The target was UPF0235 protein Pla8534_29200 from Planctomycetia: MISIHLQPHAEGVLLPVKAAPGSRRNEIRGEQDGALKVAVTQIAEKGKANQALVQVLAKTLRLRKSQIELQSGMLNSHKQFLIREISLAQLQAKIDAACPG

The starting binder was a nanobody, numbered sequentially along its chain: EVQLVESGGGLVQAGGSLRLFCAASGFTFSRSLMAWLRQAPGKRREWVADIGSLGYAAYADSVKDRFTISRDNAKNTVSLQMNSLKPEDTAIYFCARGGYIGAGADSSDDDAIDYWGQGTQVTVSS

Predicted structure:
Amino acid sequence: MISIHLQPHAEGVLLPVKAAPGSRRNEIRGEQDGALKVAVTQIAEKGKANQALVQVLAKTLRLRKSQIELQSGMLNSHKQFLIREISLAQLQAKIDAACPG
Amino acid sequence: EVQLVESGGGLVQAGGSLRLFCAASGFTFSRSLMAWLRQAPGKRREWVADIGSLGYAAYADSVKDRFTISRDNAKNTVSLQMNSLKPEDTAIYFCARGGYIGAGADSSDDDAIDYWGQGTQVTVSS
């Protein structure tokens, strides 16, 4: 029952993410203000943190890395990703499975 | 060969407006994250705005509500509309392409920006 502000799109689903770089573990940490909170151990060096975010999302939500595309916020903790080749219901189910509560 | 060519810079009075353009070639523009950065005299290059393949934009706090980034995938161009210009906006403005993250290549490149244009000078007089 995680309330993420997913937006359907013709090419997939937009997933808002709040990044937490420099964390102790790579993991999804639930919801913050309608965004999926994602922690990565890489420091807030934009390229390294962004790639680590894609890897955590792919592994934890069981997505292919090729499905995940950054759409905005390359130097901002508030990011928008496009998840291709998925429906809103499918992505919501994957988030619920990864964030039991 | 990747080419990014900026234009539209110039001298403008404080409070005025300019529109910058970036012509892109040599890559799949419609799938790329594009950005504007700037470098003021004696300062490090700073990120100004970026825009993804679907047209979603993000802005640095210093330019939010004054600058608008946009893209035209039919013309392979990125624009930066700059309104309410201040002397602090004086800088060389660079068009840039974001490195591949996610869809497309699984890049091991640590830099978020992998190509830069030559830059265009914007000077805001008081």

All structures and binding effects described here were predicted by computation, and none was measured.

## Mutant 1: R31->N and G98->P

The binder mutations R31->N in CDR1 and G98->P in CDR3 were predicted to be neutral, so the starting design remained the baseline. Like the arginine, N31 only grazed target E69. Proline packed against target M74, which glycine had hardly reached, but this added nonpolar contact brought no evident advantage.

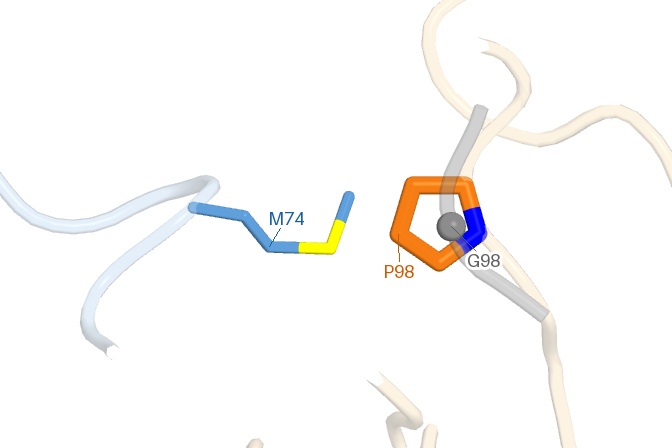
G98->P beside target M74, with the old side chain in gray, the new one in orange and target residues in blue. Here and below, any dashes link polar atoms that lie close in one sampled model; the text goes by what most predictions agree on, which may be fewer bonds.

## Mutant 2: G52->S and S53->H

With G52->S and S53->H in CDR2, the design ranked worse and was dropped. G52 had made a backbone-to-backbone hydrogen bond with target Q71, and S53 had hydrogen-bonded to target E69 and Q71. The mutant could not be placed reliably. Larger side chains may have crowded this close approach, though neither mutation was tested alone.

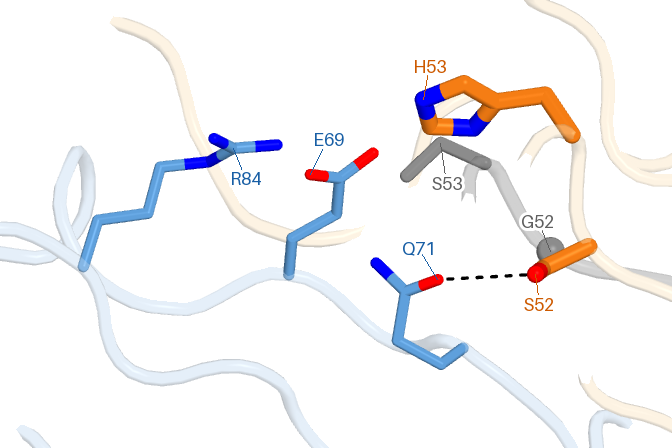
G52->S and S53->H with target E69, Q71 and R84.

## Mutant 3: I101->W and S107->Y

The CDR3 mutations I101->W and S107->Y left the ranking about the same and were not kept. Isoleucine had rested on target N50, whereas tryptophan lay against target L70. Position 107 went from no stable contact to brushing target Q51. The added aromatic bulk mostly traded one contact for another.

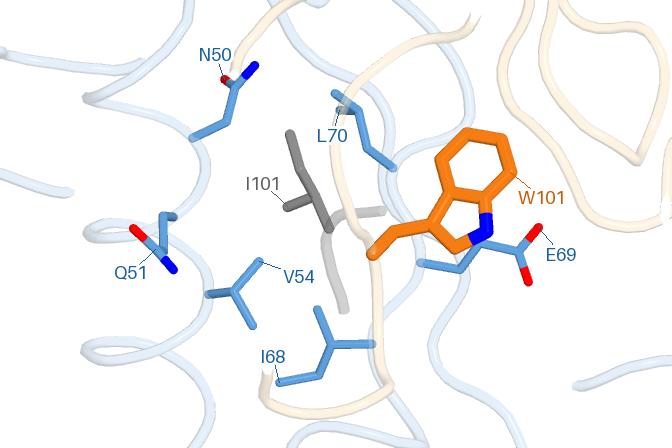
I101->W among target N50, Q51, V54 and L70.

## Mutant 4: I51->S and Y56->T

The predicted effect of I51->S and Y56->T in CDR2 was neutral, and the baseline stood. Either residue at position 51 only skimmed target Q71. The Y56 ring had packed against target L14, while the smaller threonine met target S72 and Q80, which may have made up for the loss.

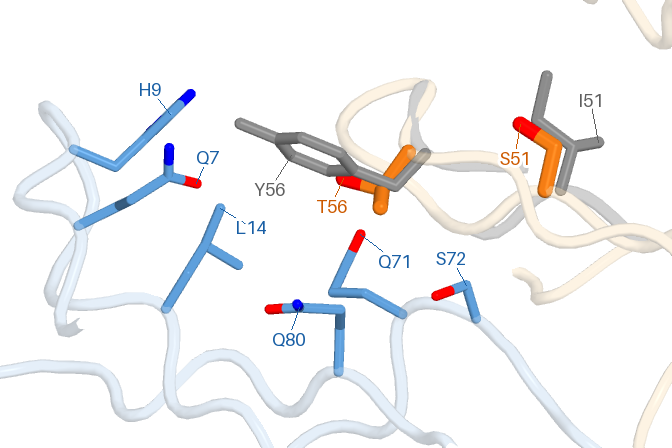
I51->S and Y56->T near target L14, Q71, S72 and Q80.

## Mutant 5: I101->H and D110->W

Combining I101->H and D110->W in CDR3 gave neither a predicted gain nor a loss, and both were set aside. Histidine lost the isoleucine's contact with target N50. D110 had formed a salt bridge with target K48; tryptophan instead lay against target N50, V54, L70 and F81. Largely hydrophobic packing may thus have compensated for the charge pair.

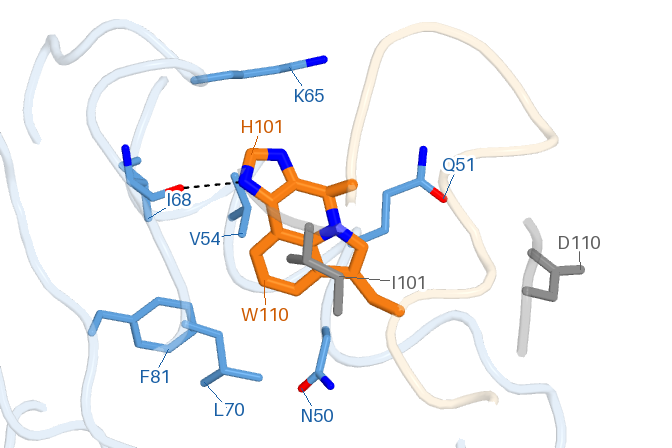
I101->H and D110->W with target N50, V54, L70 and F81, the old binder overlaid on the new pose.

## Mutant 6: G102->E and S107->N

G102->E and S107->N, both in CDR3, ranked level with the baseline and were not adopted. Glycine had lightly touched target V54, K65, S66 and I68, while glutamate found no lasting partner. N107 just reached target Q51, where serine had made no stable contact. Little was given up or added.

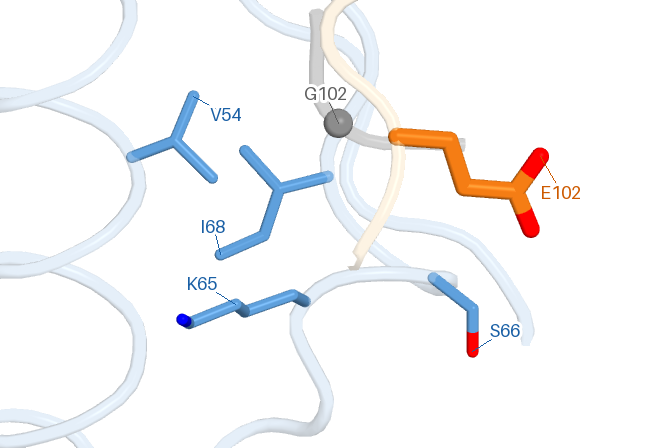
G102->E with target V54, K65, S66 and I68.

## Mutant 7: A58->S and I101->Y

A58->S in CDR2 and I101->Y in CDR3 were predicted to be neutral, leaving the baseline unchanged. Alanine had packed against target S72, and the serine hydroxyl instead bonded to the backbone of target G73. Y101 lost the contact with target N50 and settled on nothing else, so one hydrogen bond came at the cost of packing.

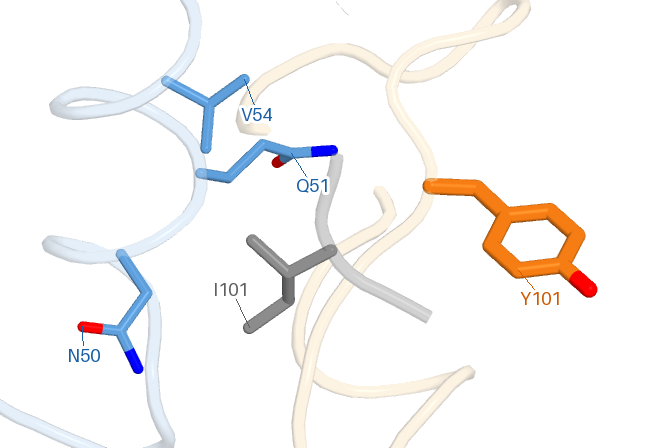
I101->Y near target N50, Q51 and V54.

## Mutant 8: G55->S and A112->L

The ranking hardly moved with G55->S in CDR2 and A112->L in CDR3, and neither was retained. Position 55 had no consistent contact before or after. A112 had grazed target K46, G47 and M74, whereas the longer leucine packed against target G47, M74 and L75. As with P98, more contact around target M74 did not translate into a predicted gain.

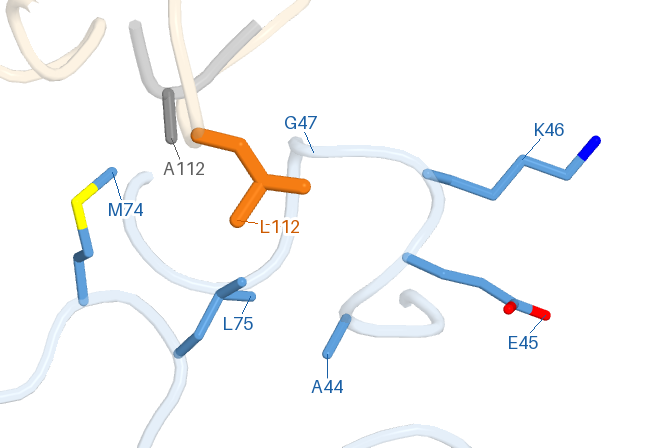
A112->L beside target K46, G47, M74 and L75.

## Mutant 9: I101->Y and I113->L

Pairing I101->Y with I113->L in CDR3 had a neutral predicted effect, so the baseline held. Tyrosine kept the packing on target N50, hydrogen-bonded to it and reached target L70, while binder L33 gained contact with target Q71. However, L113 lost the isoleucine's hold on target M74. These changes may have cancelled out.

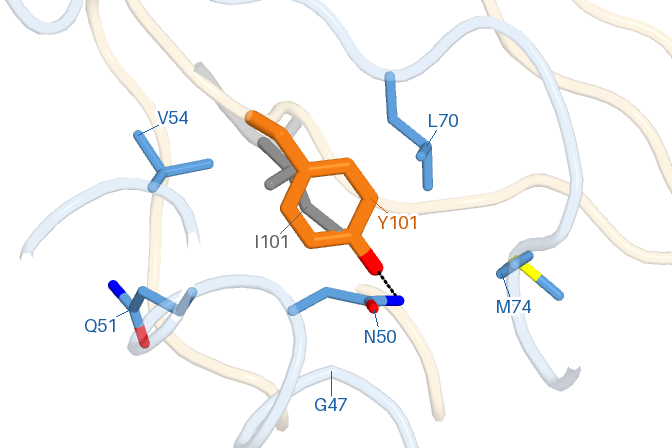
I101->Y with target N50, V54, L70 and M74.

## Mutant 10: D50->Y and S108->Y

D50->Y in CDR2 with S108->Y in CDR3 was predicted to be deleterious and was discarded. D50 had packed against target G73 and M74 and hydrogen-bonded to their backbone, while S108 had only brushed target Q51. No dependable pose emerged. The likelier cause was position 50, since a bulky ring could hardly mimic a compact carboxylate accepting bonds from backbone amides.

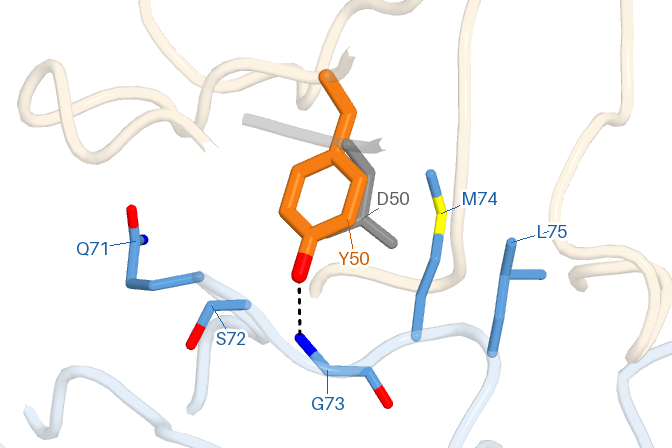
D50->Y beside target S72, G73, M74 and L75.

## Mutant 11: D50->T and I113->H

The mutant carrying D50->T in CDR2 and I113->H in CDR3 was predicted to bind more weakly and was not kept. Both original residues had contacted target M74, and the new arrangement was uncertain. Threonine may have been too short for the aspartate's hydrogen bonds, or histidine too polar to replace isoleucine against the methionine.

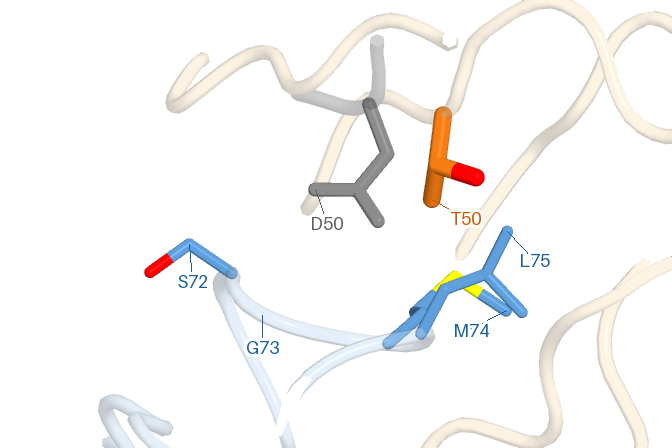
D50->T with target S72, G73, M74 and L75.

## Mutant 12: Y100->S and D109->T

Y100->S and D109->T in CDR3 were predicted to be beneficial, and both entered the baseline. Neither position held a stable target contact before or after, so the contacts did not explain the result. Removing a large ring and a negative charge might have altered the loop's preferred shape.

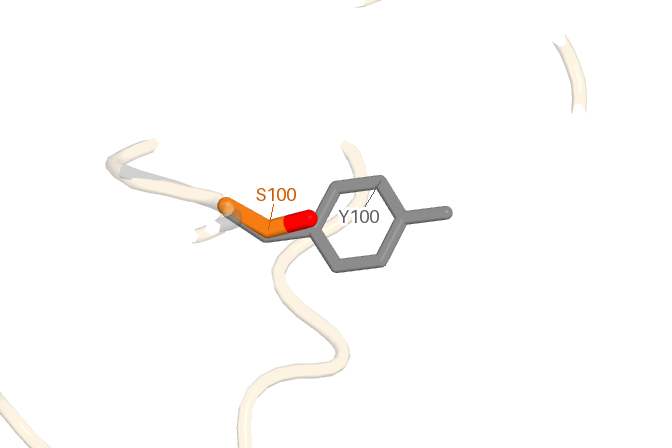
Y100->S, with no target residue near enough to be drawn.

## Mutant 13: A58->S and I101->Y

Repeated on the new baseline, A58->S and I101->Y ranked about the same as it and were left behind. S58 again exchanged packing on target S72 for a bond to the target G73 backbone. This time Y101 hydrogen-bonded to target N50 and packed on both it and target L70, but binder D111 lost contact with target K46.

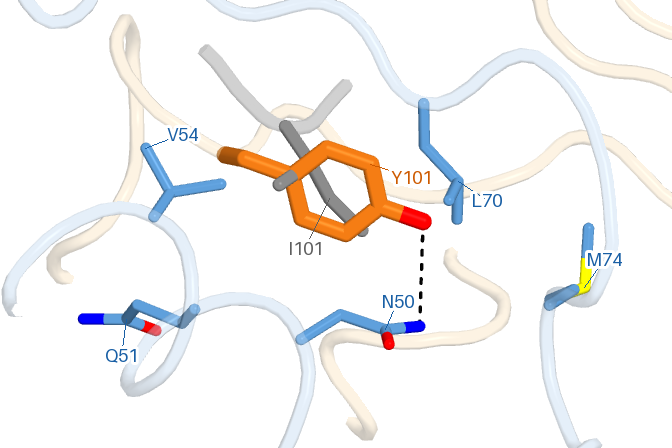
I101->Y among target N50, Q51, V54, L70 and M74.

## Mutant 14: A57->T and I101->Y

A57->T in CDR2 together with I101->Y gave a predicted gain and became the baseline. Position 57 still only grazed target S72. Where isoleucine had packed on target N50, the broad tyrosine ring covered target N50, Q51, V54 and L70. Binder Y56 also gained contact with target Q71, while binder D111 lost target K46.

The wider packing plausibly helped. Yet I101->Y had appeared in three neutral mutants, so tyrosine could not take the credit alone.

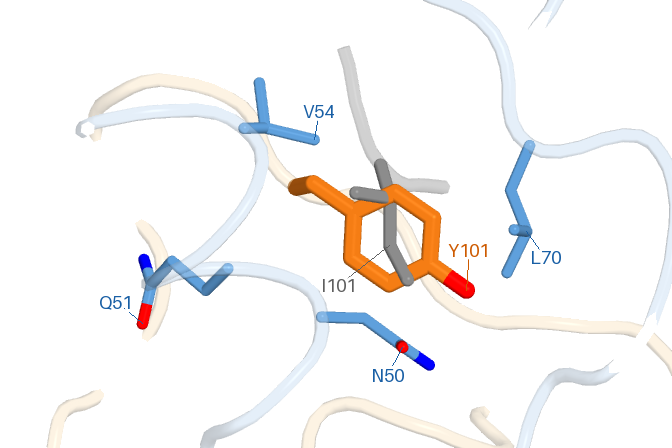
I101->Y with target N50, Q51, V54 and L70.

## Mutant 15: G52->D and G102->L

With G52->D in CDR2 and G102->L in CDR3, the design ranked far worse and was rejected. G52 had bonded to the backbone of target Q71, while G102 had no steady partner in this baseline. The mutant had no trustworthy pose. Together with mutant 2, this suggested little room for a side chain at position 52, although leucine could also have distorted CDR3.

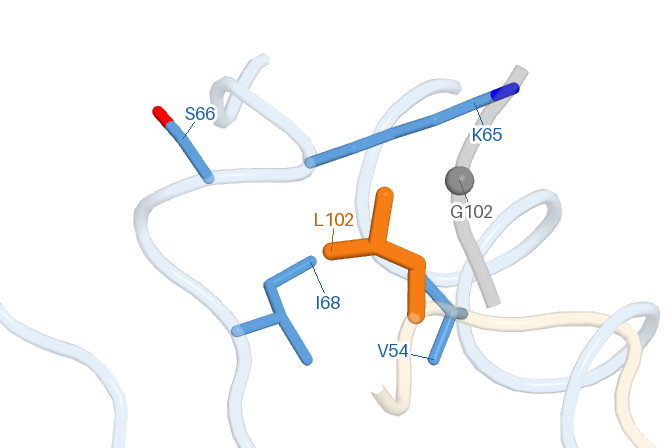
G102->L with target V54, K65, S66 and I68, the mutant overlaid on the earlier design's pose.

## Mutant 16: L54->S and A112->E

The predicted effect of L54->S in CDR2 and A112->E in CDR3 was strongly negative, and the baseline stood. L54 had packed against target H9, Q71 and L82. Serine kept the backbone bond to target Q71 and added another hydrogen bond to it, but packed only on target H9. E112 retained the alanine's contact with target L75, added packing on target G47 and N50, and hydrogen-bonded to target A49 and N50. Binder A58 lost target S72.

The new hydrogen bonds may not have repaid the lost hydrophobic packing or the cost of stripping water from a glutamate.

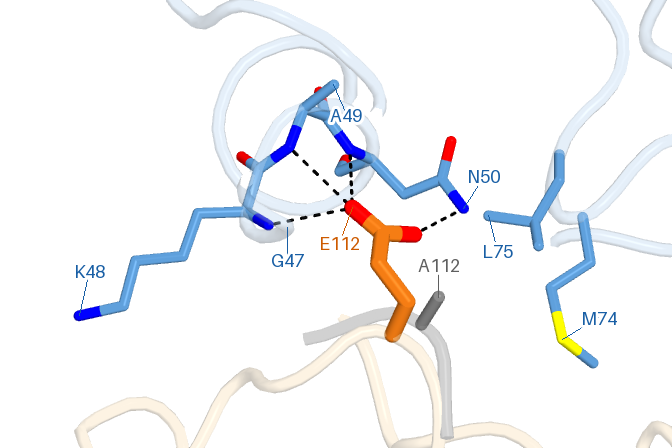
A112->E near target G47, A49, N50 and L75.

## Mutant 17: D50->V and S53->Y

D50->V and S53->Y in CDR2 produced a large predicted loss and were dropped. D50 had bonded to the backbone of target G73 and M74, and S53 to target E69 and Q71. The mutant's placement was unresolved, but a valine side chain cannot form hydrogen bonds, and tyrosine was probably too large for the serine's site.

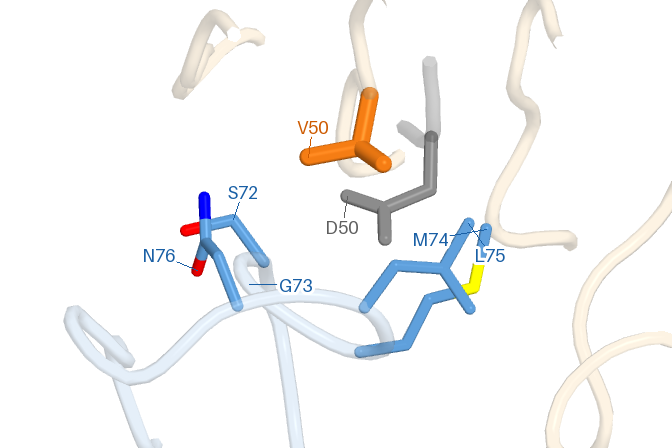
D50->V beside target S72, G73, M74, L75 and N76.

## Mutant 18: G99->V and A105->G

The CDR3 mutations G99->V and A105->G ranked better and were carried forward. V99 just reached target L70, where glycine had made no stable contact, and G105 lost the alanine's light touch on target Q51. Binder D50, Y56 and Y101 stopped packing on target G73, Q71 and L70, respectively. These contacts did not explain the predicted gain; relocating a flexible glycine may have reshaped the loop.

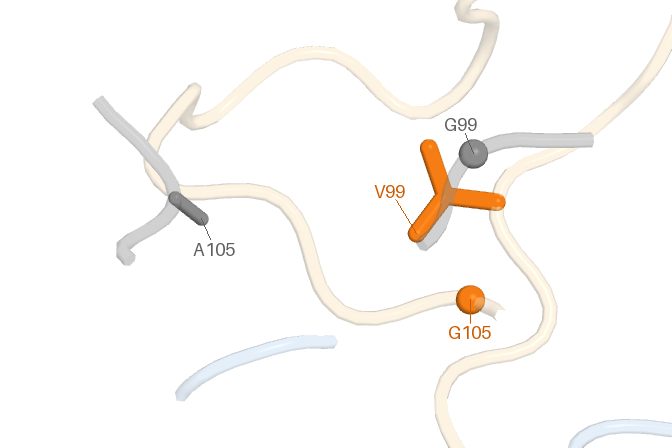
G99->V and A105->G, the old binder overlaid on the new pose, with no target residue near enough to be drawn.

## The final design

Mutant 18 was the best design overall: EVQLVESGGGLVQAGGSLRLFCAASGFTFSRSLMAWLRQAPGKRREWVADIGSLGYTAYADSVKDRFTISRDNAKNTVSLQMNSLKPEDTAIYFCARGVSYGAGGDSSTDDAIDYWGQGTQVTVSS

It carried A57->T, G99->V, Y100->S, I101->Y, A105->G and D109->T. It ranked far better than the start, and its interface was predicted with moderate confidence.

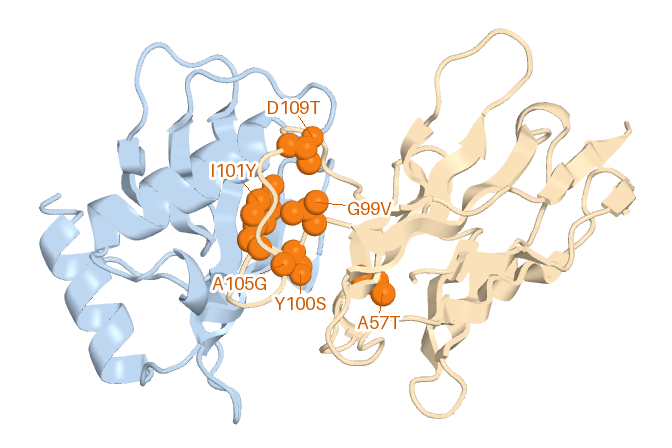
The final complex, with the target in pale blue, the binder in pale orange and side chains that differ from the start as orange spheres.

## What the target wanted from a binder

The predictions favored keeping CDR2 fitted closely to target residues 71 to 74: aspartate at 50 for bonds to the backbone, glycine at 52, a small hydroxyl at 53 and a hydrophobic leucine at 54. Nonpolar binder residues L33, A35, W47 and I113 surrounded target M74, and binder R31 ended in a salt bridge with target E69, though near the like charge of target R84.

In CDR3, the predictions favored a tyrosine at 101 across target N50, Q51 and V54, within a loop able to pair backbone with backbone. In the final model, binder S100, G102, A103, D110 and A112 bonded this way to target L70, I68, S66, K48 and K46, respectively, suggesting that loop shape mattered more than extra bulk.

The predictions argued against replacing D50, enlarging positions 52 and 53, or combining a small polar residue at 54 with a charge at 112. Every mutant that ranked worse had altered binder position 50, 52, 53 or 54, although always as part of a pair of mutations.